Designing a minibinder against the lipoprotein Blc

Our target is the outer membrane lipoprotein Blc from Luteibacter yeojuensis: MLAPLRALGKPGTAGRRGPVPRVAGLDIDRYMGHWYVIALIPTRPERGASNAVECYAKAPDGTIETRFRYRPAQSAKVKIIKARGFVRPESGAAVWGMRFIWPFRAQYVIAWLDPDYQSVIVARDKRDHVWIMARTPTLAPQAFDLMASRVAGMGYELARLERVRQTWPEAPEATH

We start from this 64-residue minibinder: QEAAFDYYAKKVKKKLEKRYKELQENDDGDDDELDQTEIQLEIADEIMETGRDGGWELDPDEDQ

Predicted starting complex, target first:
């Protein structure tokens, strides 16, 4: 008898959504490398971005060097948003604090991760932003629909979710 | 609390605005720093508008 009654889905706390899921047993070394952004609810600098790729590498001090490379809307120029990820040790590496500007950190939650580390949903407890990412630049339509369904199940409004155009090889950067 | 948060948000935005102006007035060749500063200004504006309710945590304990 393995059917826990909690699987019936208790609603979140009154007036406030509960935390998004945290993956268990994360192997941070396998998580490193590049992740193509397939869809997101974007922050201001991310709006209209194409060919967006997150790149993560462990630094010697135990933080994560992050680079978000993209082409912004109305520009063929490649831009890079740099940040540093501070892994919360008590989370089993599933929760990071992301610092773009000292001394502020933004919550970063690895809320769902494919067992083979091929796709991931990064989310935030406030449901203000979300990222669907993959090791490949595209997902099959059925795989994407499942990922979008997972995002909706976390309490996000799917109408806010925007697809990122991924076209590779990339056209040459325009010169001015 | 909120007072410390507002203090750092104002301080950081002012420092970024000064740096951005310096980079714009310079003979360039450092387009990467200009781009990064511009992005950070957009983020600082979001921090100023949303405050702690925007999901930003204040952590000044680490070395800068």
């Amino acid at each position: 008898m393995l059917a826990p009654l909690r699987a019936l889905g208790k609603p979140g706390t009154a007036g406030r959504r509960g935390p998004v899921p945290r993956v268990a047993g994360l192997d941070i070394d396998r998580y490193m490398g590049h992740w193509y952004v397939i869809a997101l609810i974007p922050t201001r600098p991310e709006r209209g971005a194409s060919n967006a790729v997150e790149c993560y590498a462990k630094a010697p001090d135990g933080t994560i060097e992050t680079r978000f490379r993209y082409r912004p809307a109305q520009s063929a120029k490649v831009k890079i948003i740099k940040a540093r990820g501070f892994v919360r040790p008590e989370s089993g590496a599933a929760v990071w604090g992301m610092r773009f500007i000292w001394p502020f950190r933004a919550q970063y939650v690895i809320a769902w991760l494919d067992p083979d580390y091929q796709s991931v949903i990064v989310a935030r407890d406030k449901r203000d932003h979300v990222w669907i990412m993959a090791r490949t630049p595209t997902l099959a339509p059925q795989a994407f629909d499942l990922m979008a369904s997972r995002v909706a199940g976390m309490g996000y409004e799917l109408a806010r979710l925007e697809r990122v155009r991924q076209t590779w090889p990339e056209a040459p950067e325009a010169t001015h | 609390q909120e007072a410390a948060f507002d203090y750092y948000a104002k301080k950081v935005k002012k420092k970024l605005e000064k740096r951005y102006k310096e980079l714009q007035e310079n003979d360039d060749g450092d387009d990467d720093e200009l781009d990064q500063t511009e992005i950070q200004l957009e983020i600082a504006d979001e921090i100023m508008e949303t405050g702690r309710d925007g999901g930003w945590e204040l952590d000044p304990d680490e070395d800068q």

The site centers on a target loop running from Phe100 to Arg105, with Ile101, Trp102, Pro103 and Phe104 in between. Nearby are the target's Pro45 and Ile81, and basic residues including Arg44, Lys79, Arg88 and Lys126. The binder meets this surface with two helices and a long tail. All structures and outcomes here are computed, not measured. At each step we make substitutions in the binder and compare the result with the baseline, the best design so far.

We begin with L58I, in the tail, where Leu58 rests against the target's Pro103 and Phe104. The variant is likely on par with the baseline, so we keep leucine. Isoleucine reaches the same residues, suggesting that this nonpolar patch is indifferent to where the side chain branches.

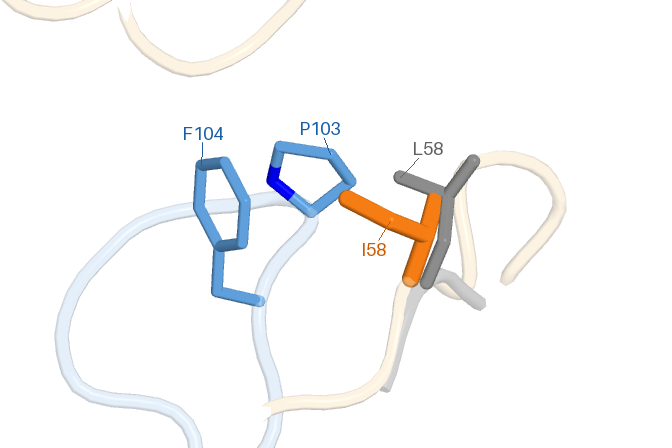
L58I beside the target's Pro103 and Phe104, with the old side chain in gray, the new one in orange and target residues in blue. These views use one predicted model apiece and draw its polar contacts as dashes; the discussion ignores those that don't recur across predictions.

Next comes Y8I/G54Y/P60Y. Tyr8, on the first helix, lies against the target's Trp102, Pro103 and Phe104. In the tail, the Gly54 backbone hydrogen-bonds to the target's Arg124, and Pro60 touches its Trp102. The prediction is a loss of affinity, and we discard the variant. Ile8 retains only Pro103, Tyr54 lacks the hydrogen bond, and Tyr60 merely grazes the target. Thinner coverage of Trp102 is a plausible cause, but we cannot divide the blame.

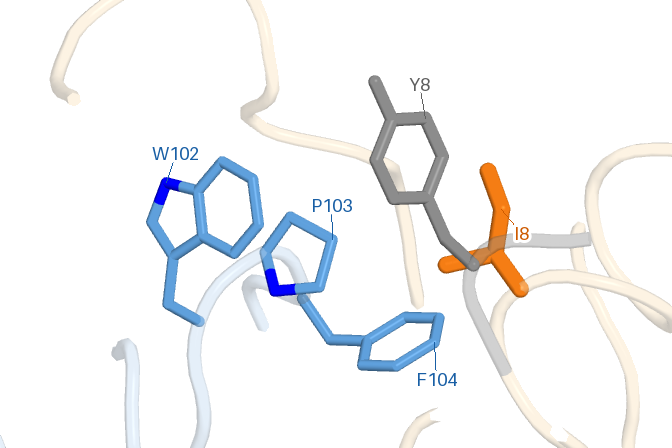
Y8I with the target's Trp102, Pro103 and Phe104.

Now take F5R/L16M/I43M. On the first helix, Phe5 contacts the target's Phe104 and Leu16 just brushes its Ile101. On the second, Ile43 sits against the target's Phe100 and Ile101. Together, these substitutions sharply decrease the predicted affinity, and we drop them. Arg5 still reaches Phe104, Met16 has no lasting contact, and Met43 trades Ile101 for the target's Pro45. A positive charge on a hydrophobic patch could be costly, as could a more flexible side chain at the center, though neither is tested alone.

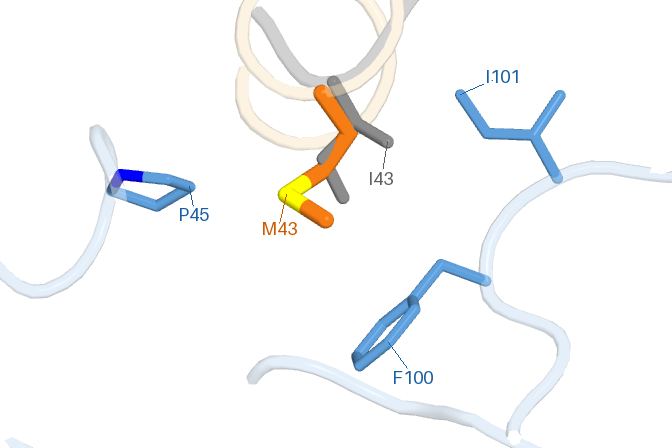
I43M with the target's Pro45, Phe100 and Ile101.

With E38Y/I47A, both substitutions fall on the second helix. Glu38 forms a salt bridge with the target's Lys79, and Ile47 leans on its Phe104. The modelled complex is likely looser than the baseline, which we retain. Tyr38 turns to the target's Arg44 and Pro45, hydrogen-bonding to the arginine, while Ala47 still touches Phe104. The new contacts may not repay the lost charge pair, or alanine may bury too little of the ring.

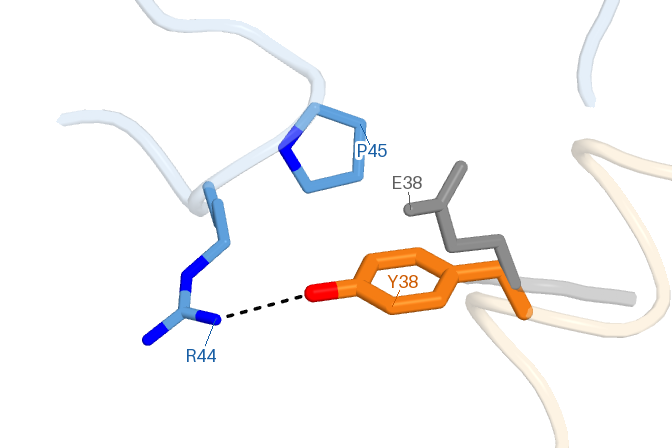
E38Y with the target's Arg44 and Pro45, the old binder laid onto the new pose.

F5W returns to Phe5 and its contact with the target's Phe104. This design is predicted to bind about as well as the baseline, and phenylalanine stays. Tryptophan meets the same partner, so the position seems to accept a larger aromatic ring without profiting from it.

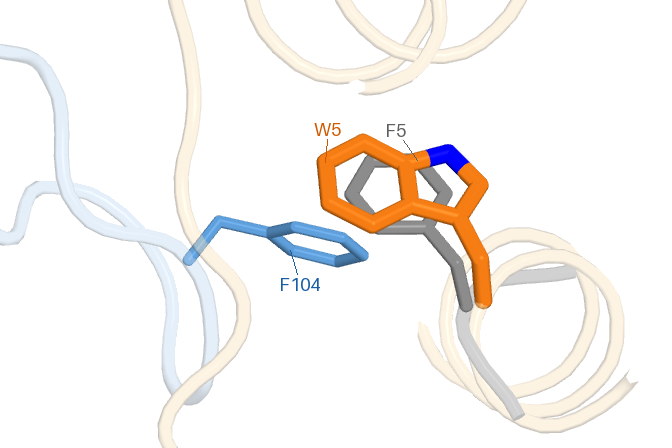
F5W beside the target's Phe104.

We turn to A44I/Q64P. Ala44, on the second helix, only skims the target's Ile101, and the terminal Gln64 has no stable partner. We get a predicted gain in affinity, and this becomes the baseline. Ile44 now reaches the target's Phe104, although the binder's Tyr8 loses touch with that ring, and Pro64 lightly touches the target's Arg99 and Trp102. Hydrogen bonds also appear to the target's Ile80, Gln107 and Lys126. Isoleucine may fill space that alanine leaves empty, and proline may steady the tail, but the credit belongs to the pair.

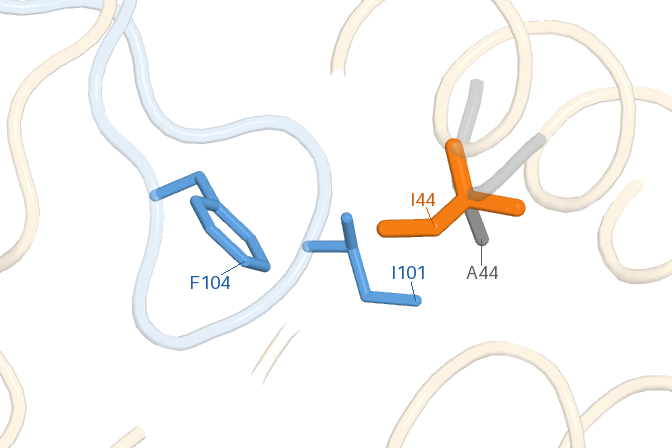
A44I with the target's Ile101 and Phe104.

In D53Q we replace Asp53, a tail residue with no persistent contact in the current model. The substitution does not alter the predicted affinity, and we leave it behind. Gln53 only grazes the target's Lys126, so the negative charge here appears dispensable.

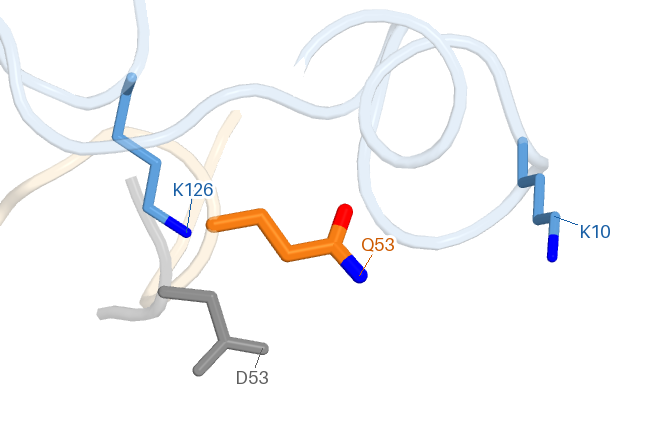
D53Q with the target's Lys10 and Lys126.

Further along the tail is D59H. Asp59 makes a backbone-to-backbone hydrogen bond with the target's Pro103 and a salt bridge with its Arg105. The complex with histidine is predicted to be tighter, and we carry it forward. His59 preserves the backbone bond and lies against Arg105 without the salt bridge. Perhaps its flat ring suits the arginine's flat guanidinium group, while the binder's Glu62 continues to supply a countercharge. That is an inference, but this time the gain traces to a single substitution.

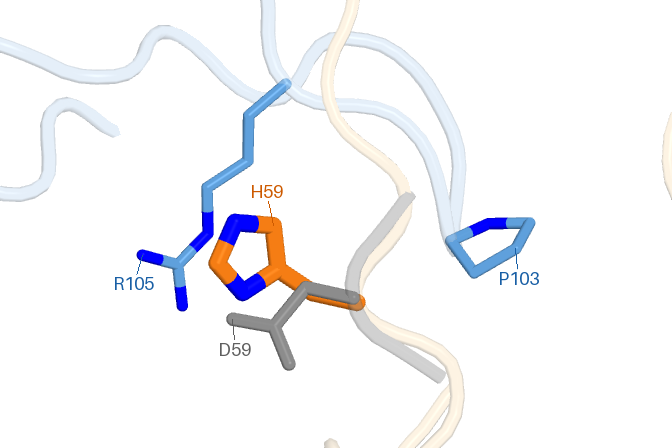
D59H with the target's Pro103 and Arg105.

Consider D53A/L58F. In this baseline, the Asp53 backbone hydrogen-bonds to the target's Lys126, and Leu58 still covers its Pro103 and Phe104. The variant is likely comparable in predicted binding, so we adopt neither substitution. Ala53 keeps the bond, as a backbone interaction allows, and Phe58 keeps leucine's partners. Other contacts come and go with no apparent net effect.

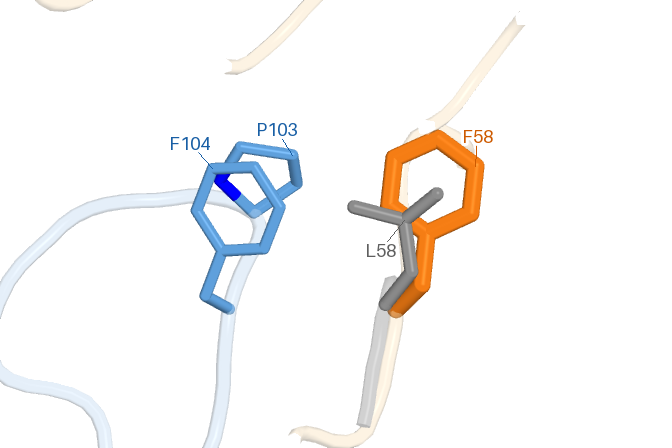
L58F with the target's Pro103 and Phe104.

E22D shortens Glu22, a first-helix residue that makes no regular contact with the target. The prediction is parity, and the baseline stands. Asp22 is just as uninvolved, as we might expect when the charge is conserved away from the interface.

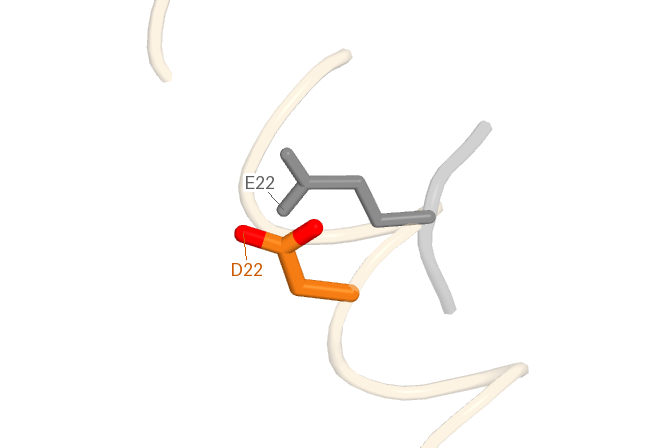
E22D, with no target residue near enough to be drawn.

Then we have E46F/G55A. Glu46, on the second helix, touches the target's Thr43 and Arg44 and hydrogen-bonds to the Arg44 backbone and to His129. The Gly55 backbone bonds to the target's Arg124. The pair leaves the predicted affinity about where it was, and is not kept. Phe46 gives up its hydrogen bonds but adds the target's Pro45, while Ala55 holds on to Arg124 and touches the target's Lys126. New packing may offset the lost polar contacts. Notice that the bridge from the binder's Glu38 to the target's Lys79 also disappears, so it may not be essential.

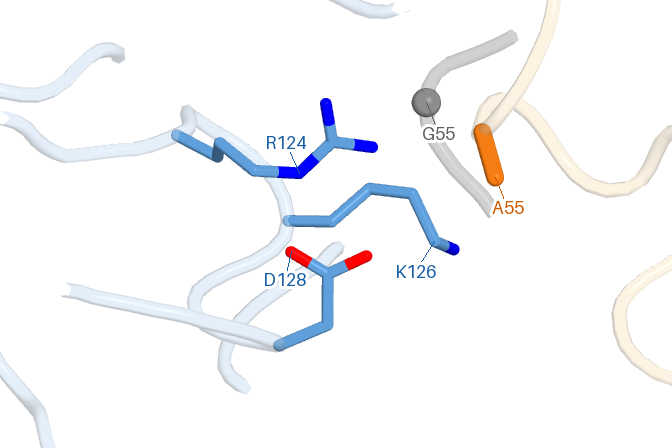
G55A with the target's Arg124, Lys126 and Asp128.

E62D concerns Glu62, which forms a salt bridge with the target's Arg105 and a hydrogen bond from its backbone to the target's Trp102. The modelled complex is likely no different in strength, so glutamate remains. Asp62 keeps both interactions and adds a bridge to the target's Arg99. An extra ion pair may be worth little when it has to compete with water.

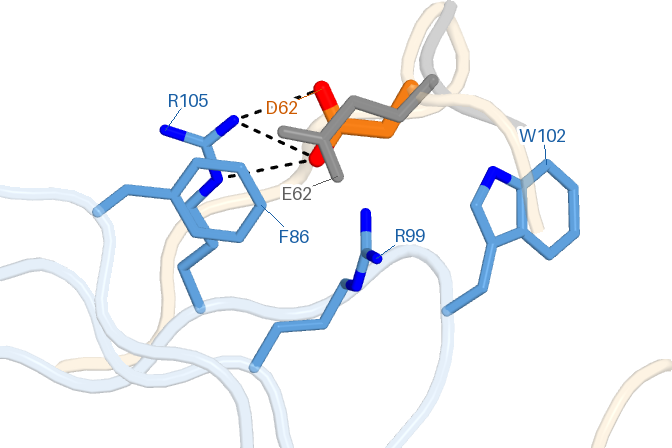
E62D among the target's Phe86, Arg99, Trp102 and Arg105.

Now for E2L/T50L/D63P. Glu2 and Thr50 have no sustained contacts, and Asp63 just brushes the target's Arg99 and Trp102. The predicted binding is likely level with the baseline, and we set the variant aside. Neither leucine finds a partner, and Pro63 touches as lightly as aspartate. Added hydrophobicity seems to offer nothing where it does not meet the target.

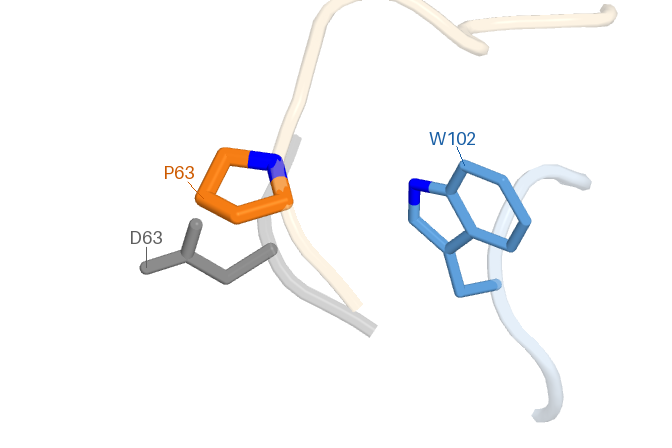
D63P near the target's Trp102.

In V12A/E22D/D31E, Val12 skims the target's loop from Ile101 to Phe104, while Glu22 and Asp31 stand clear of the target. The result is predicted parity, and the baseline is unchanged. Ala12 grazes only Ile101, Asp22 remains idle, and Glu31 forms a salt bridge with the target's Lys77. The binder's Ile44 also loses its contact with the target's Phe104. These changes may cancel, or each may be minor.

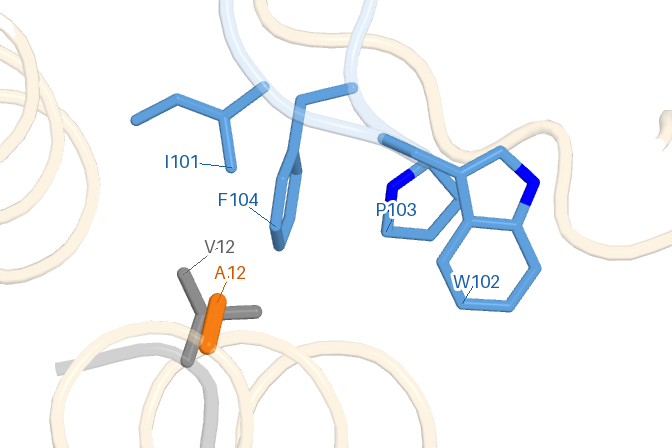
V12A with the target's Ile101, Trp102, Pro103 and Phe104.

We move to E42I/L58F/D63P. Glu42, on the second helix, lies against the target's Pro45. Leu58 covers the target's Pro103 and Phe104, and Asp63 lightly touches its Arg99 and Trp102. These substitutions increase the predicted affinity, and all three enter the baseline. Ile42 contacts the target's Arg44 as well as Pro45, Phe58 keeps the same partners, and the Pro63 backbone hydrogen-bonds to Arg99. Isoleucine plausibly suits a proline ring and an arginine's aliphatic stem better than glutamate does. Since L58F and D63P each appeared in a neutral variant, E42I is a tempting explanation, but it is never isolated and the three may cooperate.

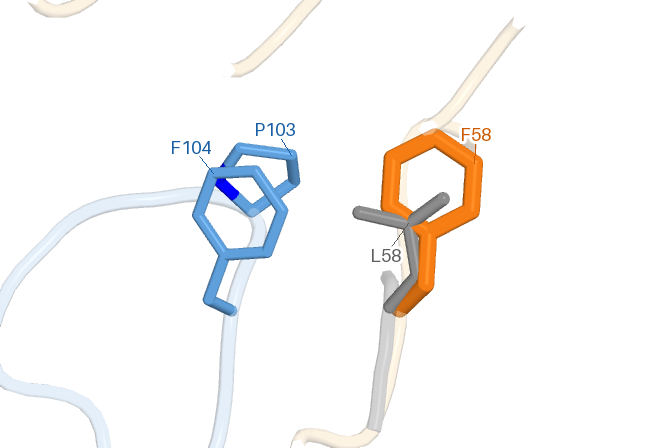
L58F in this combination, against the target's Pro103 and Phe104.

On this baseline we revisit E62D, with Glu62 still engaging the target's Trp102 and Arg105. The complex is expected to be about as tight as before, and we keep glutamate. Asp62 reproduces the backbone hydrogen bond and the salt bridge, again suggesting that either acid serves.

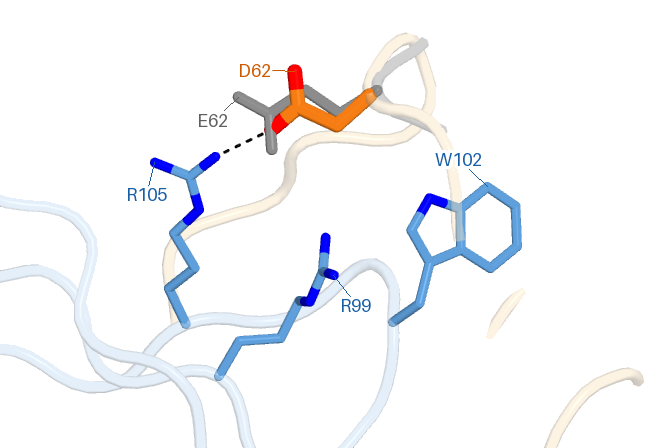
E62D with the target's Arg99, Trp102 and Arg105.

The best design overall therefore carries E42I/A44I/L58F/D59H/D63P/Q64P. It is predicted to bind far better than the starting design, and its interface is modelled with confidence. Its sequence is: QEAAFDYYAKKVKKKLEKRYKELQENDDGDDDELDQTEIQLIIIDEIMETGRDGGWEFHPDEPP

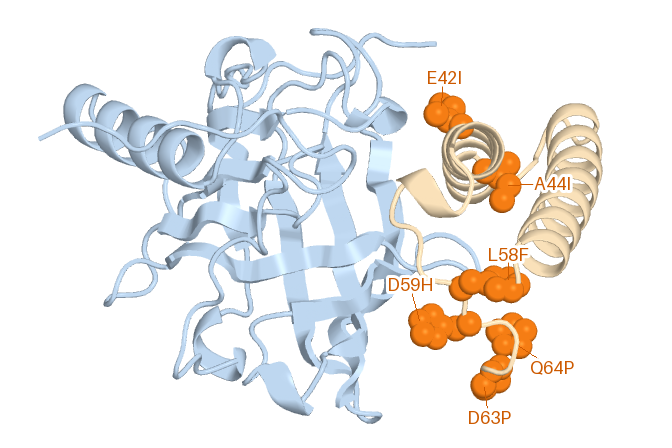
The whole final complex, with the target in pale blue, the binder in pale orange and side chains that differ from the start as orange spheres.

So what does this target want? The predictions favor nonpolar coverage of its loop from Phe100 to Phe104 and of its Pro45. On the binder, that means aromatic rings at positions 5 and 8, and isoleucines at 39, 42, 43, 44 and 47. Position 58 needs only to be a sizeable hydrophobe as far as we can tell, since leucine, isoleucine and phenylalanine all fit.

Along the tail, the favored design pairs the backbones of Glu57 and His59 with the target's Arg105 and Pro103. It prefers histidine to aspartate at 59, accepts either acid at 62, and ends in two prolines. Binder acids at 35, 38, 49 and 57 face the target's basic rim, although additional salt bridges bring no predicted gain in the variants that form them.

The predictions argue against combinations that shrink Tyr8 or Ile47, put arginine at 5, or replace Ile43 with methionine, with the caution that each of these came with other substitutions. They also offer no reward for hydrophobic side chains that never reach the target.